Side-chain replacements in a minibinder against an EthD domain-containing protein

The target was an EthD domain-containing protein from Rhodococcus jostii.

Target sequence: MYTLMVLYGQPTNPHAFRTYYQDTHLPLARKLPGVRAIRYTVDVAAAEGAAPYGAIFEADFDSAEAMSAALTSPEGAAAQADVPNFATGEVWILHFEPTAT

Starting binder sequence: GRIREVERKRMELPKGNVFLVLRFEDDDRTYILQVVYNRKKKPAVYLLFILDPKGRLIEHEREKFPAERPSDAFRVLVEMAEERGLEPAEELE

Co-folded model of the target and the binder:
């Protein structure tokens, strides 16, 4: 199992961000080929103070190669090209193999 | 090994998006350069992926740039390839 994670910095307009993300961006992200599971939130809390992130996206794949195939696909390109339409903060794209306990 | 262009592709995507790809390979890496262009949505977006021989992502970039026509986007894609020493094949006729 291999996980793609995207962290979105706090947006300048949280309501506009959440509306666009849920109504427009998430449908594009759901089209990624080879995705086994998707998890997301647009409401992030920190243990203290304001959360540095306004949203988190995770997608699971069978392998790192499966993730790379998804990101380089036309669907992946469409999703990534959409990010400037709603993300005003920084965007971190992270990927890792989760460790089981 | 010598870097070679191995794929050049243009396709229409839903909602008026146009997808352009240049793919290059050498013995150690695959280089995938992409542009997504939409006549109603500006700017265009450039994407770079560098993969190792196992297909794992070792480099990724995403940038936006202005583009008025699909030919502008393709020209920028070719220019970005050349800046990295990736020699695109002949011009399209």
């Amino acid at each position: 199992m291999y996980t793609l994670m995207v962290l979105y910095g706090q947006p300048t307009n949280p309501h506009a961000f959440r509306t666009y993300y849920q109504d427009t961006h998430l449908p594009l992200a759901r089209k990624l080929p080879g995705v086994r599971a998707i998890r997301y939130t647009v409401d992030v809390a920190a243990a203290e103070g304001a959360a540095p992130y306004g949203a988190i996206f995770e997608a699971d794949f069978d392998s790192a190669e499966a993730m790379s195939a998804a990101l380089t696909s036309p669907e992946g390109a469409a999703a990534q090209a959409d990010v400037p339409n709603f993300a005003t903060g920084e965007v971190w794209i992270l990927h890792f193999e989760p460790t089981a306990t | 090994g010598r870097i070679r262009e191995v794929e050049r592709k243009r396709m229409e995507l839903p909602k008026g998006n146009v997808f352009l790809v240049l793919r290059f390979e050498d013995d150690d890496r695959t280089y995938i350069l992409q542009v997504v262009y939409n006549r109603k949505k500006k700017p265009a977006v450039y994407l770079l992926f560098i993969l190792d021989p196992k297909g794992r992502l070792i480099e990724h970039e995403r940038e936006k740039f202005p583009a008025e026509r699909p030919s502008d986007a393709f020209r920028v894609l070719v220019e970005m390839a050349e800046e990295r020493g990736l020699e695109p094949a002949e011009e399209l006729e």

Nothing was measured: all structures and effects on binding were computed.

The first candidate carried p.His60Met in binder strand 5, where histidine hydrogen-bonded to target Gln80. Predicted affinity was conserved. Methionine rested against Gln80 while binder Arg62 supplied a hydrogen bond to it, perhaps compensating. The starting design remained the template, the running best that changed only when a candidate outperformed it.

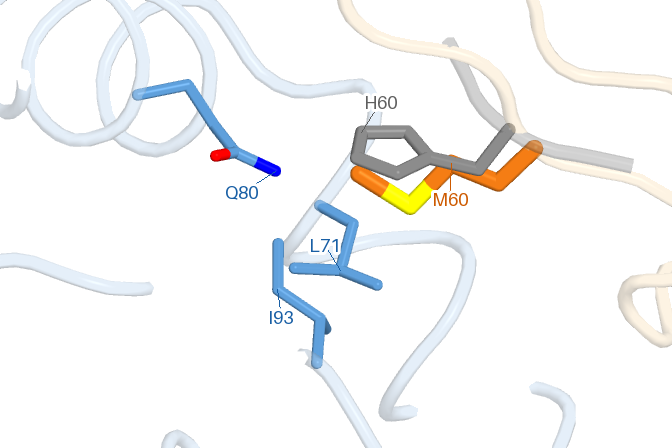
p.His60Met near target Leu71, Gln80 and Ile93, with the old side chain gray, the new orange and the target residues blue. The close-ups each come from a single predicted structure, whose polar contacts are dashed; the text goes by what most predictions agree on, which may be fewer bonds.

In p.Val36Tyr + p.Lys54Arg + p.His60Glu, strand 3 valine had contacted target Ala77 and Ala81, loop lysine had grazed Glu65, and histidine had bonded to Gln80. The variant's modelled grip was far looser. Tyrosine added target Ala78, glutamate bonded to target His95 instead, and binder Leu13 lost target Pro74. The ring may have been too bulky for the alanine patch.

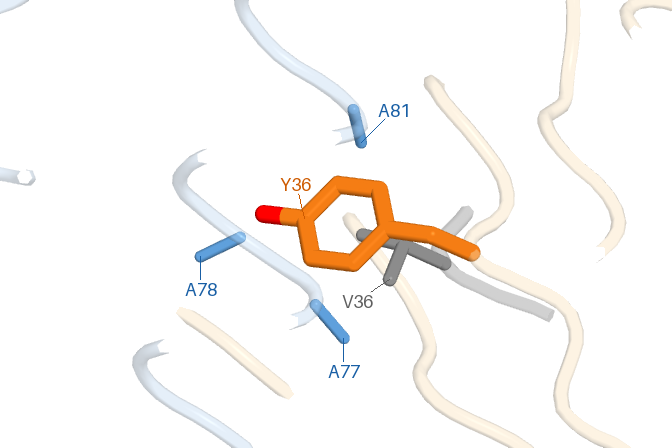
p.Val36Tyr beside target Ala77, Ala78 and Ala81.

Next came p.Phe19Tyr + p.Ile32Val + p.Gln34Pro. Strand 2 phenylalanine had covered target Pro74 and Ala77; on strand 3, isoleucine had touched target Thr72 and glutamine had hydrogen-bonded to its backbone. The predicted complex was much less stable. Tyrosine now bonded to that backbone, but proline could not, and it may also have distorted the strand.

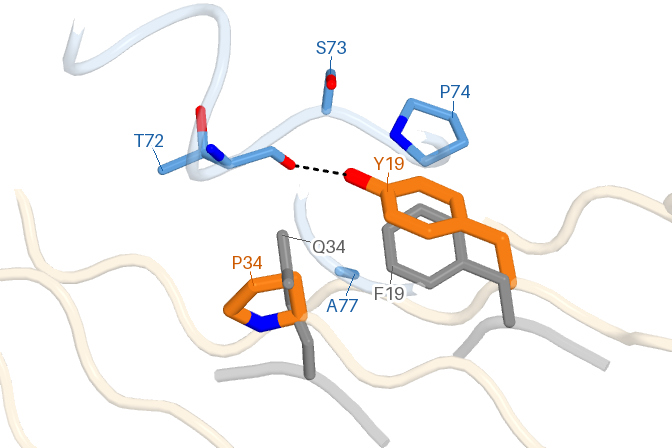
p.Phe19Tyr + p.Gln34Pro around target Thr72, Pro74 and Ala77.

The replacement p.Arg69Thr altered a binder loop residue with no lasting target contact. With it applied, predicted binding was enhanced. Threonine made no lasting contact either, so the contacts left the gain unexplained. This candidate became the template.

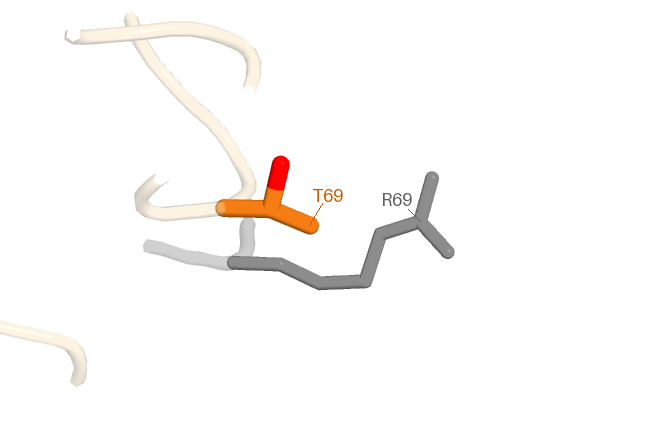
p.Arg69Thr, with no target residue near enough to show.

In p.Phe19Leu + p.Leu47Tyr + p.His60Thr, phenylalanine had met target Pro74 and Ala77, strand 4 leucine Ala77 and Gln80, and histidine Gln80 and Ile93. Here the combination sharply lowered computed binding. Leu19 kept its position's partners, but tyrosine retained only Gln80, threonine disengaged, and binder Arg62 left target Gln80 and Val83. Poorer enclosure of Gln80 was a plausible cause.

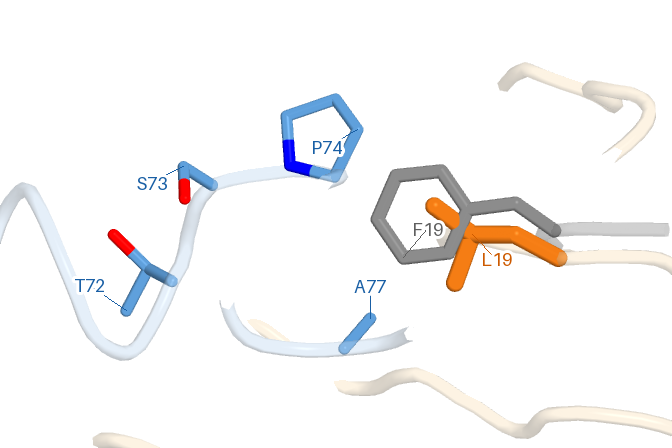
p.Phe19Leu facing target Pro74 and Ala77.

Before p.Leu13Phe + p.Gln34Ala + p.Arg62Lys, strand 1 leucine had brushed target Pro74 and Ala78, glutamine had bonded to Thr72, and strand 5 arginine had lain against Gln80 and Val83. The set appeared highly detrimental to predicted binding. The binder could not be placed reliably, so its new contacts were unknown, although alanine could not have supplied glutamine's side-chain hydrogen bond.

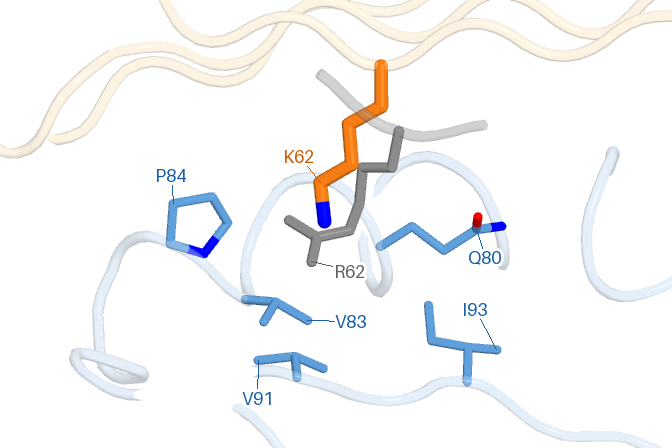
p.Arg62Lys with target Gln80, Val83 and Pro84.

In p.Leu47Phe + p.Leu57Val + p.Lys64Phe, Leu47 had touched target Ala77 and Gln80, loop Leu57 target Met67 and Ser68, and strand 5 lysine, faintly, target Pro84. Introduced into the binder, these conserved the expected affinity. Phe64 met target Ala81 and Pro84 and the Val57 backbone bonded to target His95, but binder Val36 lost both its alanine partners. Gains and losses possibly cancelled, and the template stood.

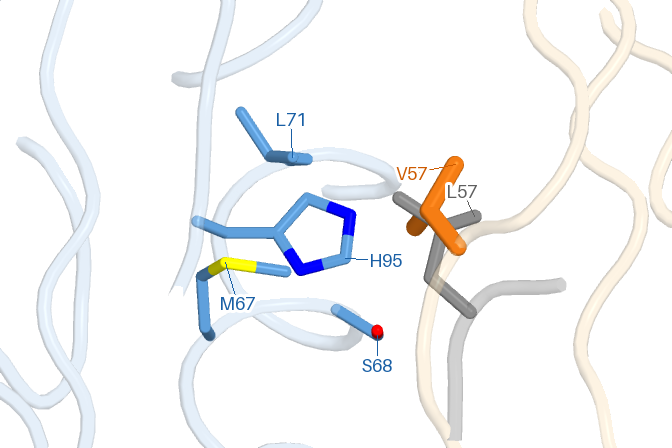
p.Leu57Val among target Met67, Ser68 and His95.

The candidate p.Ile32Leu + p.Val45Leu + p.Arg62Lys changed the isoleucine on target Thr72, a strand 4 valine on target Ala81 and Pro84, and the arginine on target Gln80 and Val83. Its predicted grip was looser. Leu32 kept Thr72, Leu45 traded Pro84 for Gln80, and lysine only skimmed the surface. These shifts apparently outweighed a new salt bridge between binder Arg56 and target Glu65.

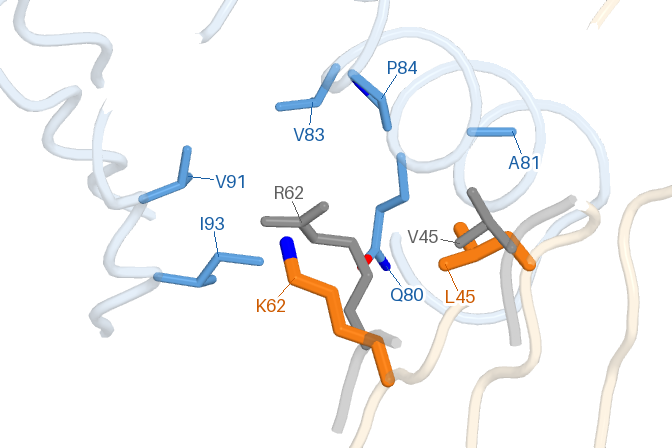
p.Val45Leu + p.Arg62Lys near target Gln80, Ala81, Val83 and Pro84.

For p.Phe19Tyr + p.Leu47Gln + p.Phe49Tyr, the former target partners were, respectively, Pro74 and Ala77, Ala77 and Gln80, and Leu71 and Thr72. Following these replacements, the modelled complex was far less stable. Both tyrosines kept those partners, but glutamine lost Ala77, and binder His60 and Arg62 lost interactions with Gln80. Added polarity probably suited this largely nonpolar patch poorly.

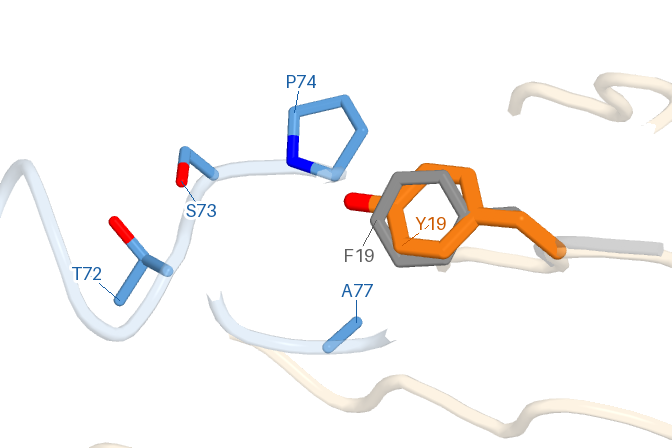
p.Phe19Tyr alongside target Pro74 and Ala77.

The single replacement p.Gln34Lys exchanged the glutamine bonded to the backbone of target Thr72. With it applied, computed binding was greatly reduced. Lysine kept that bond, yet binder Val36, Gly55 and Arg56 lost target Ala77, Ser68 and Ala64, respectively. A longer, charged donor may have shifted how the binder sat.

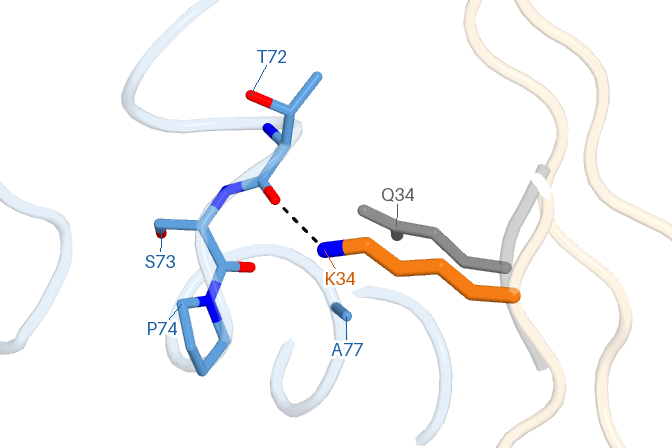
p.Gln34Lys next to target Thr72, Ser73 and Ala77.

In p.Lys42Tyr + p.Arg56Lys + p.Arg62Tyr, strand 4 lysine had grazed target Asn85, loop Arg56 had touched target Ala64 and Glu65, and Arg62 target Gln80 and Val83. Here the changes lowered predicted binding. Tyr42 found no consistent partner, Lys56 retained only Ala64, and Tyr62 moved to target Pro84. Thinner contact at both ends of the interface might have been responsible.

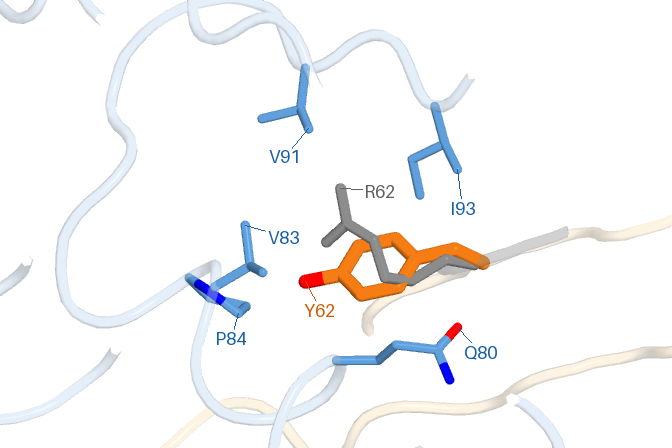
p.Arg62Tyr beside target Gln80, Val83 and Pro84.

Then p.Val45Ala shortened the side chain resting on target Ala81 and Pro84. It appeared strongly detrimental to modelled binding. Alanine reached only Ala81, and binder Arg56 and Arg62 lost target Ala64 and Gln80, respectively. Valine's branches probably filled space that helped seat the sheet against the target helix.

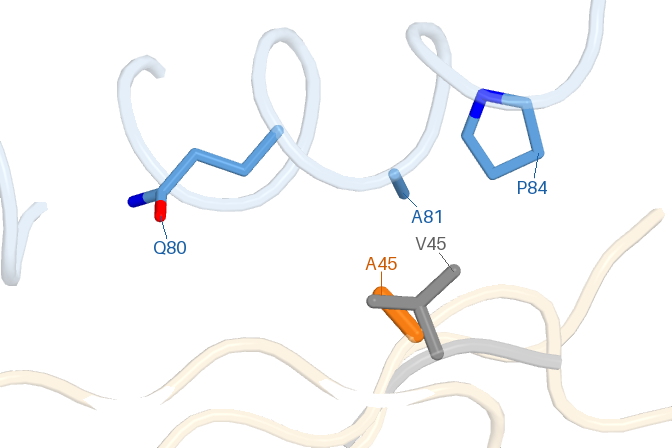
p.Val45Ala opposite target Gln80, Ala81 and Pro84.

The replacement p.Phe19Asn removed the ring covering target Pro74 and Ala77. Predicted affinity was conserved, and the template stayed. Asparagine only brushed those residues, while binder Leu13 settled against target Ala78, suggesting that the ring was dispensable.

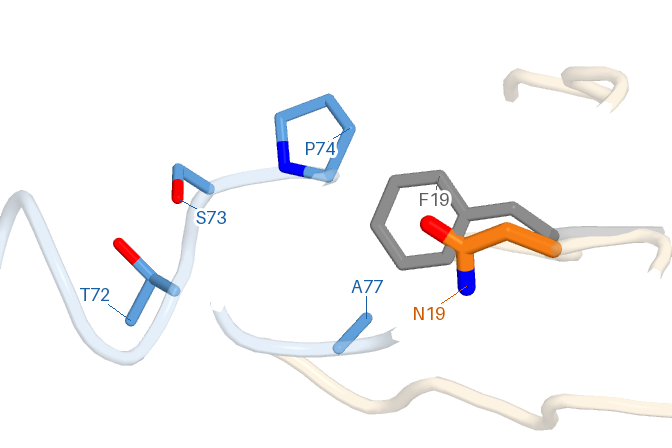
p.Phe19Asn near target Pro74 and Ala77.

Before p.Leu13Val + p.Phe49Leu + p.Leu57Ser, Leu13 had skimmed target Pro74 and Ala78, strand 4 Phe49 had covered target Leu71 and Thr72, and Leu57 had met target Met67 and Ser68. This variant's computed grip was far looser. No dependable binding arrangement emerged. Shrinking three hydrophobic side chains together may have removed too much nonpolar surface.

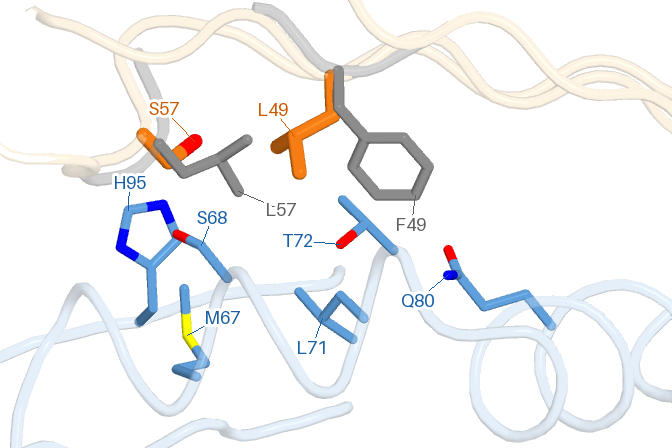
p.Phe49Leu + p.Leu57Ser, overlaid on the earlier design's pose, near target Met67, Ser68, Leu71 and Thr72.

In p.Phe19Leu + p.Leu20Tyr + p.Arg62Met, phenylalanine had touched target Pro74 and Ala77, its strand 2 neighbour nothing consistently, and arginine target Gln80 and Val83. Following these replacements, the predicted complex was more stable, and this candidate became the template. Leu19 kept both partners, Tyr20 stayed off the interface, and Met62 lay against Gln80. Methionine perhaps offered flexible packing without a charge to bury, but no replacement could be credited alone.

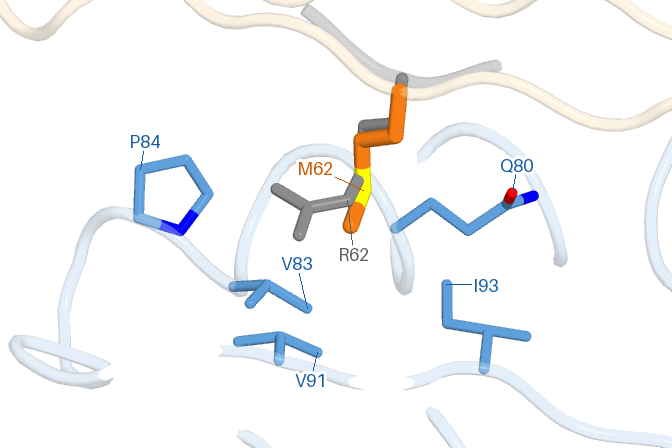
p.Arg62Met with target Gln80, Val83 and Ile93.

Next, p.Val36Arg exchanged the valine lying on target Ala77 and Ala81. With it applied, expected binding was severely reduced. Arginine met target Ala78 instead, and binder Val45 and His60 lost target Pro84 and Ile93, respectively. As with tyrosine earlier, a large side chain probably did not fit so close to the helix.

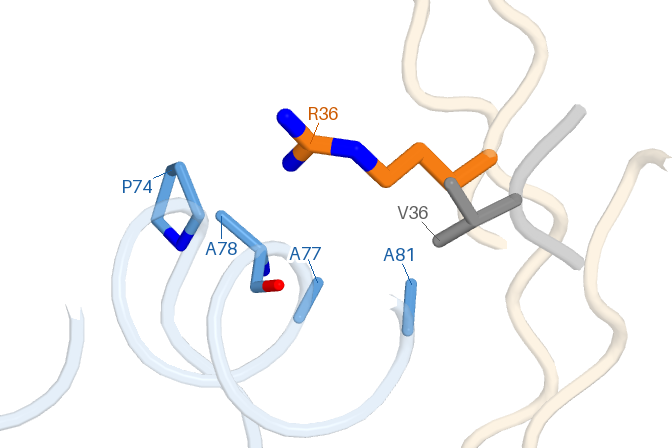
p.Val36Arg facing target Ala77, Ala78 and Ala81.

In p.Leu13Tyr + p.Leu19Phe + p.Lys54Arg, both leucines had touched target Pro74, along with Ala78 and Ala77 respectively, and lysine had grazed target Glu65. Here the set greatly lowered modelled binding. Tyrosine kept only Pro74, phenylalanine traded Pro74 for Ala78, and arginine remained peripheral. Two neighbouring rings may have crowded each other.

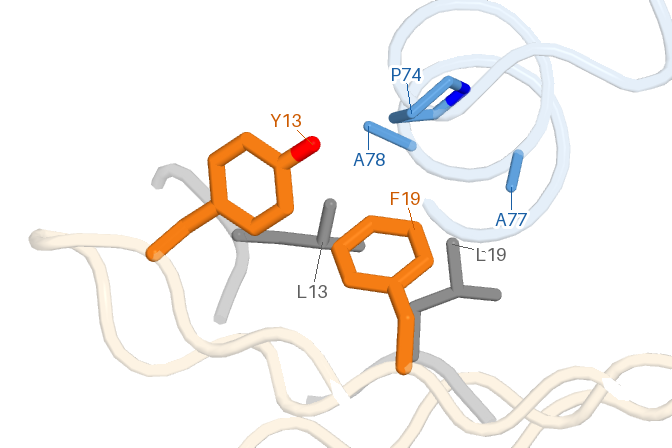
p.Leu13Tyr + p.Leu19Phe around target Pro74, Ala77 and Ala78.

The candidate p.Leu19Phe + p.Pro43Ser + p.Glu91Pro changed the leucine on target Pro74 and Ala77, plus a strand 4 proline and a loop glutamate without regular partners. It appeared inconsequential for predicted binding and was not adopted. Phenylalanine kept both contacts, though binder Val45 lost target Pro84. This suggested that Phe19 alone had not caused the preceding candidate's decline.

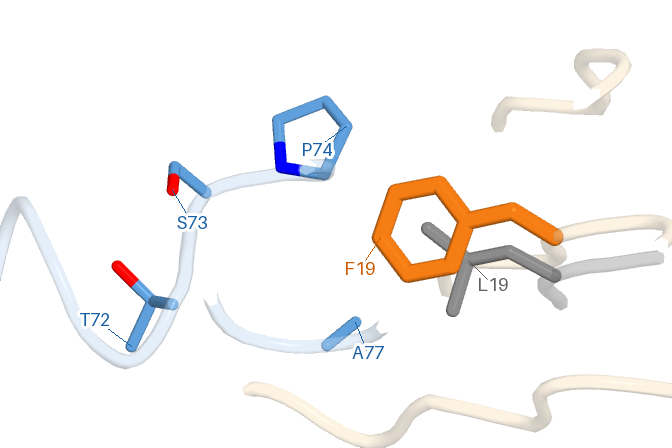
p.Leu19Phe beside target Pro74 and Ala77.

The best design overall carried p.Phe19Leu + p.Leu20Tyr + p.Arg62Met + p.Arg69Thr. It was predicted to bind better than the start, with a confidently modelled interface.

Final binder sequence: GRIREVERKRMELPKGNVLYVLRFEDDDRTYILQVVYNRKKKPAVYLLFILDPKGRLIEHEMEKFPAETPSDAFRVLVEMAEERGLEPAEELE

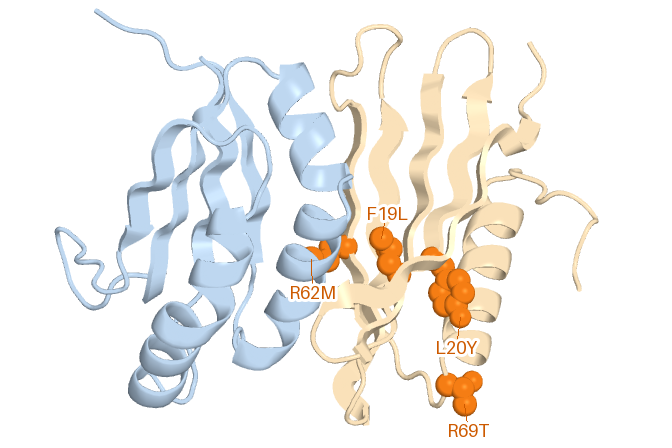
The whole final complex, with the target pale blue, the binder pale orange and side chains differing from the start as orange spheres.

The predictions favored a mostly nonpolar binder sheet laid against the target's helices. Single replacements gave the clearest preferences: neutral Gln34 bonding to the backbone of target Thr72, compact Val36 on target Ala77 and Ala81, and branched Val45 reaching target Ala81 and Pro84. Combined replacements suggested, less firmly, hydrophobic residues at binder positions 47, 49 and 57, along the target surface from Met67 to Gln80, and leucine at 13.

Binder position 19 accepted phenylalanine, leucine or asparagine, and 60 accepted histidine or methionine. Methionine at 62 was favored in combination with Leu19 and Tyr20, and threonine at 69 helped from outside the interface. The predictions disfavored bulk at 36, lysine at 34 and truncation at 45, along with combinations that removed the hydrogen bond at 34 or put polar groups at 47.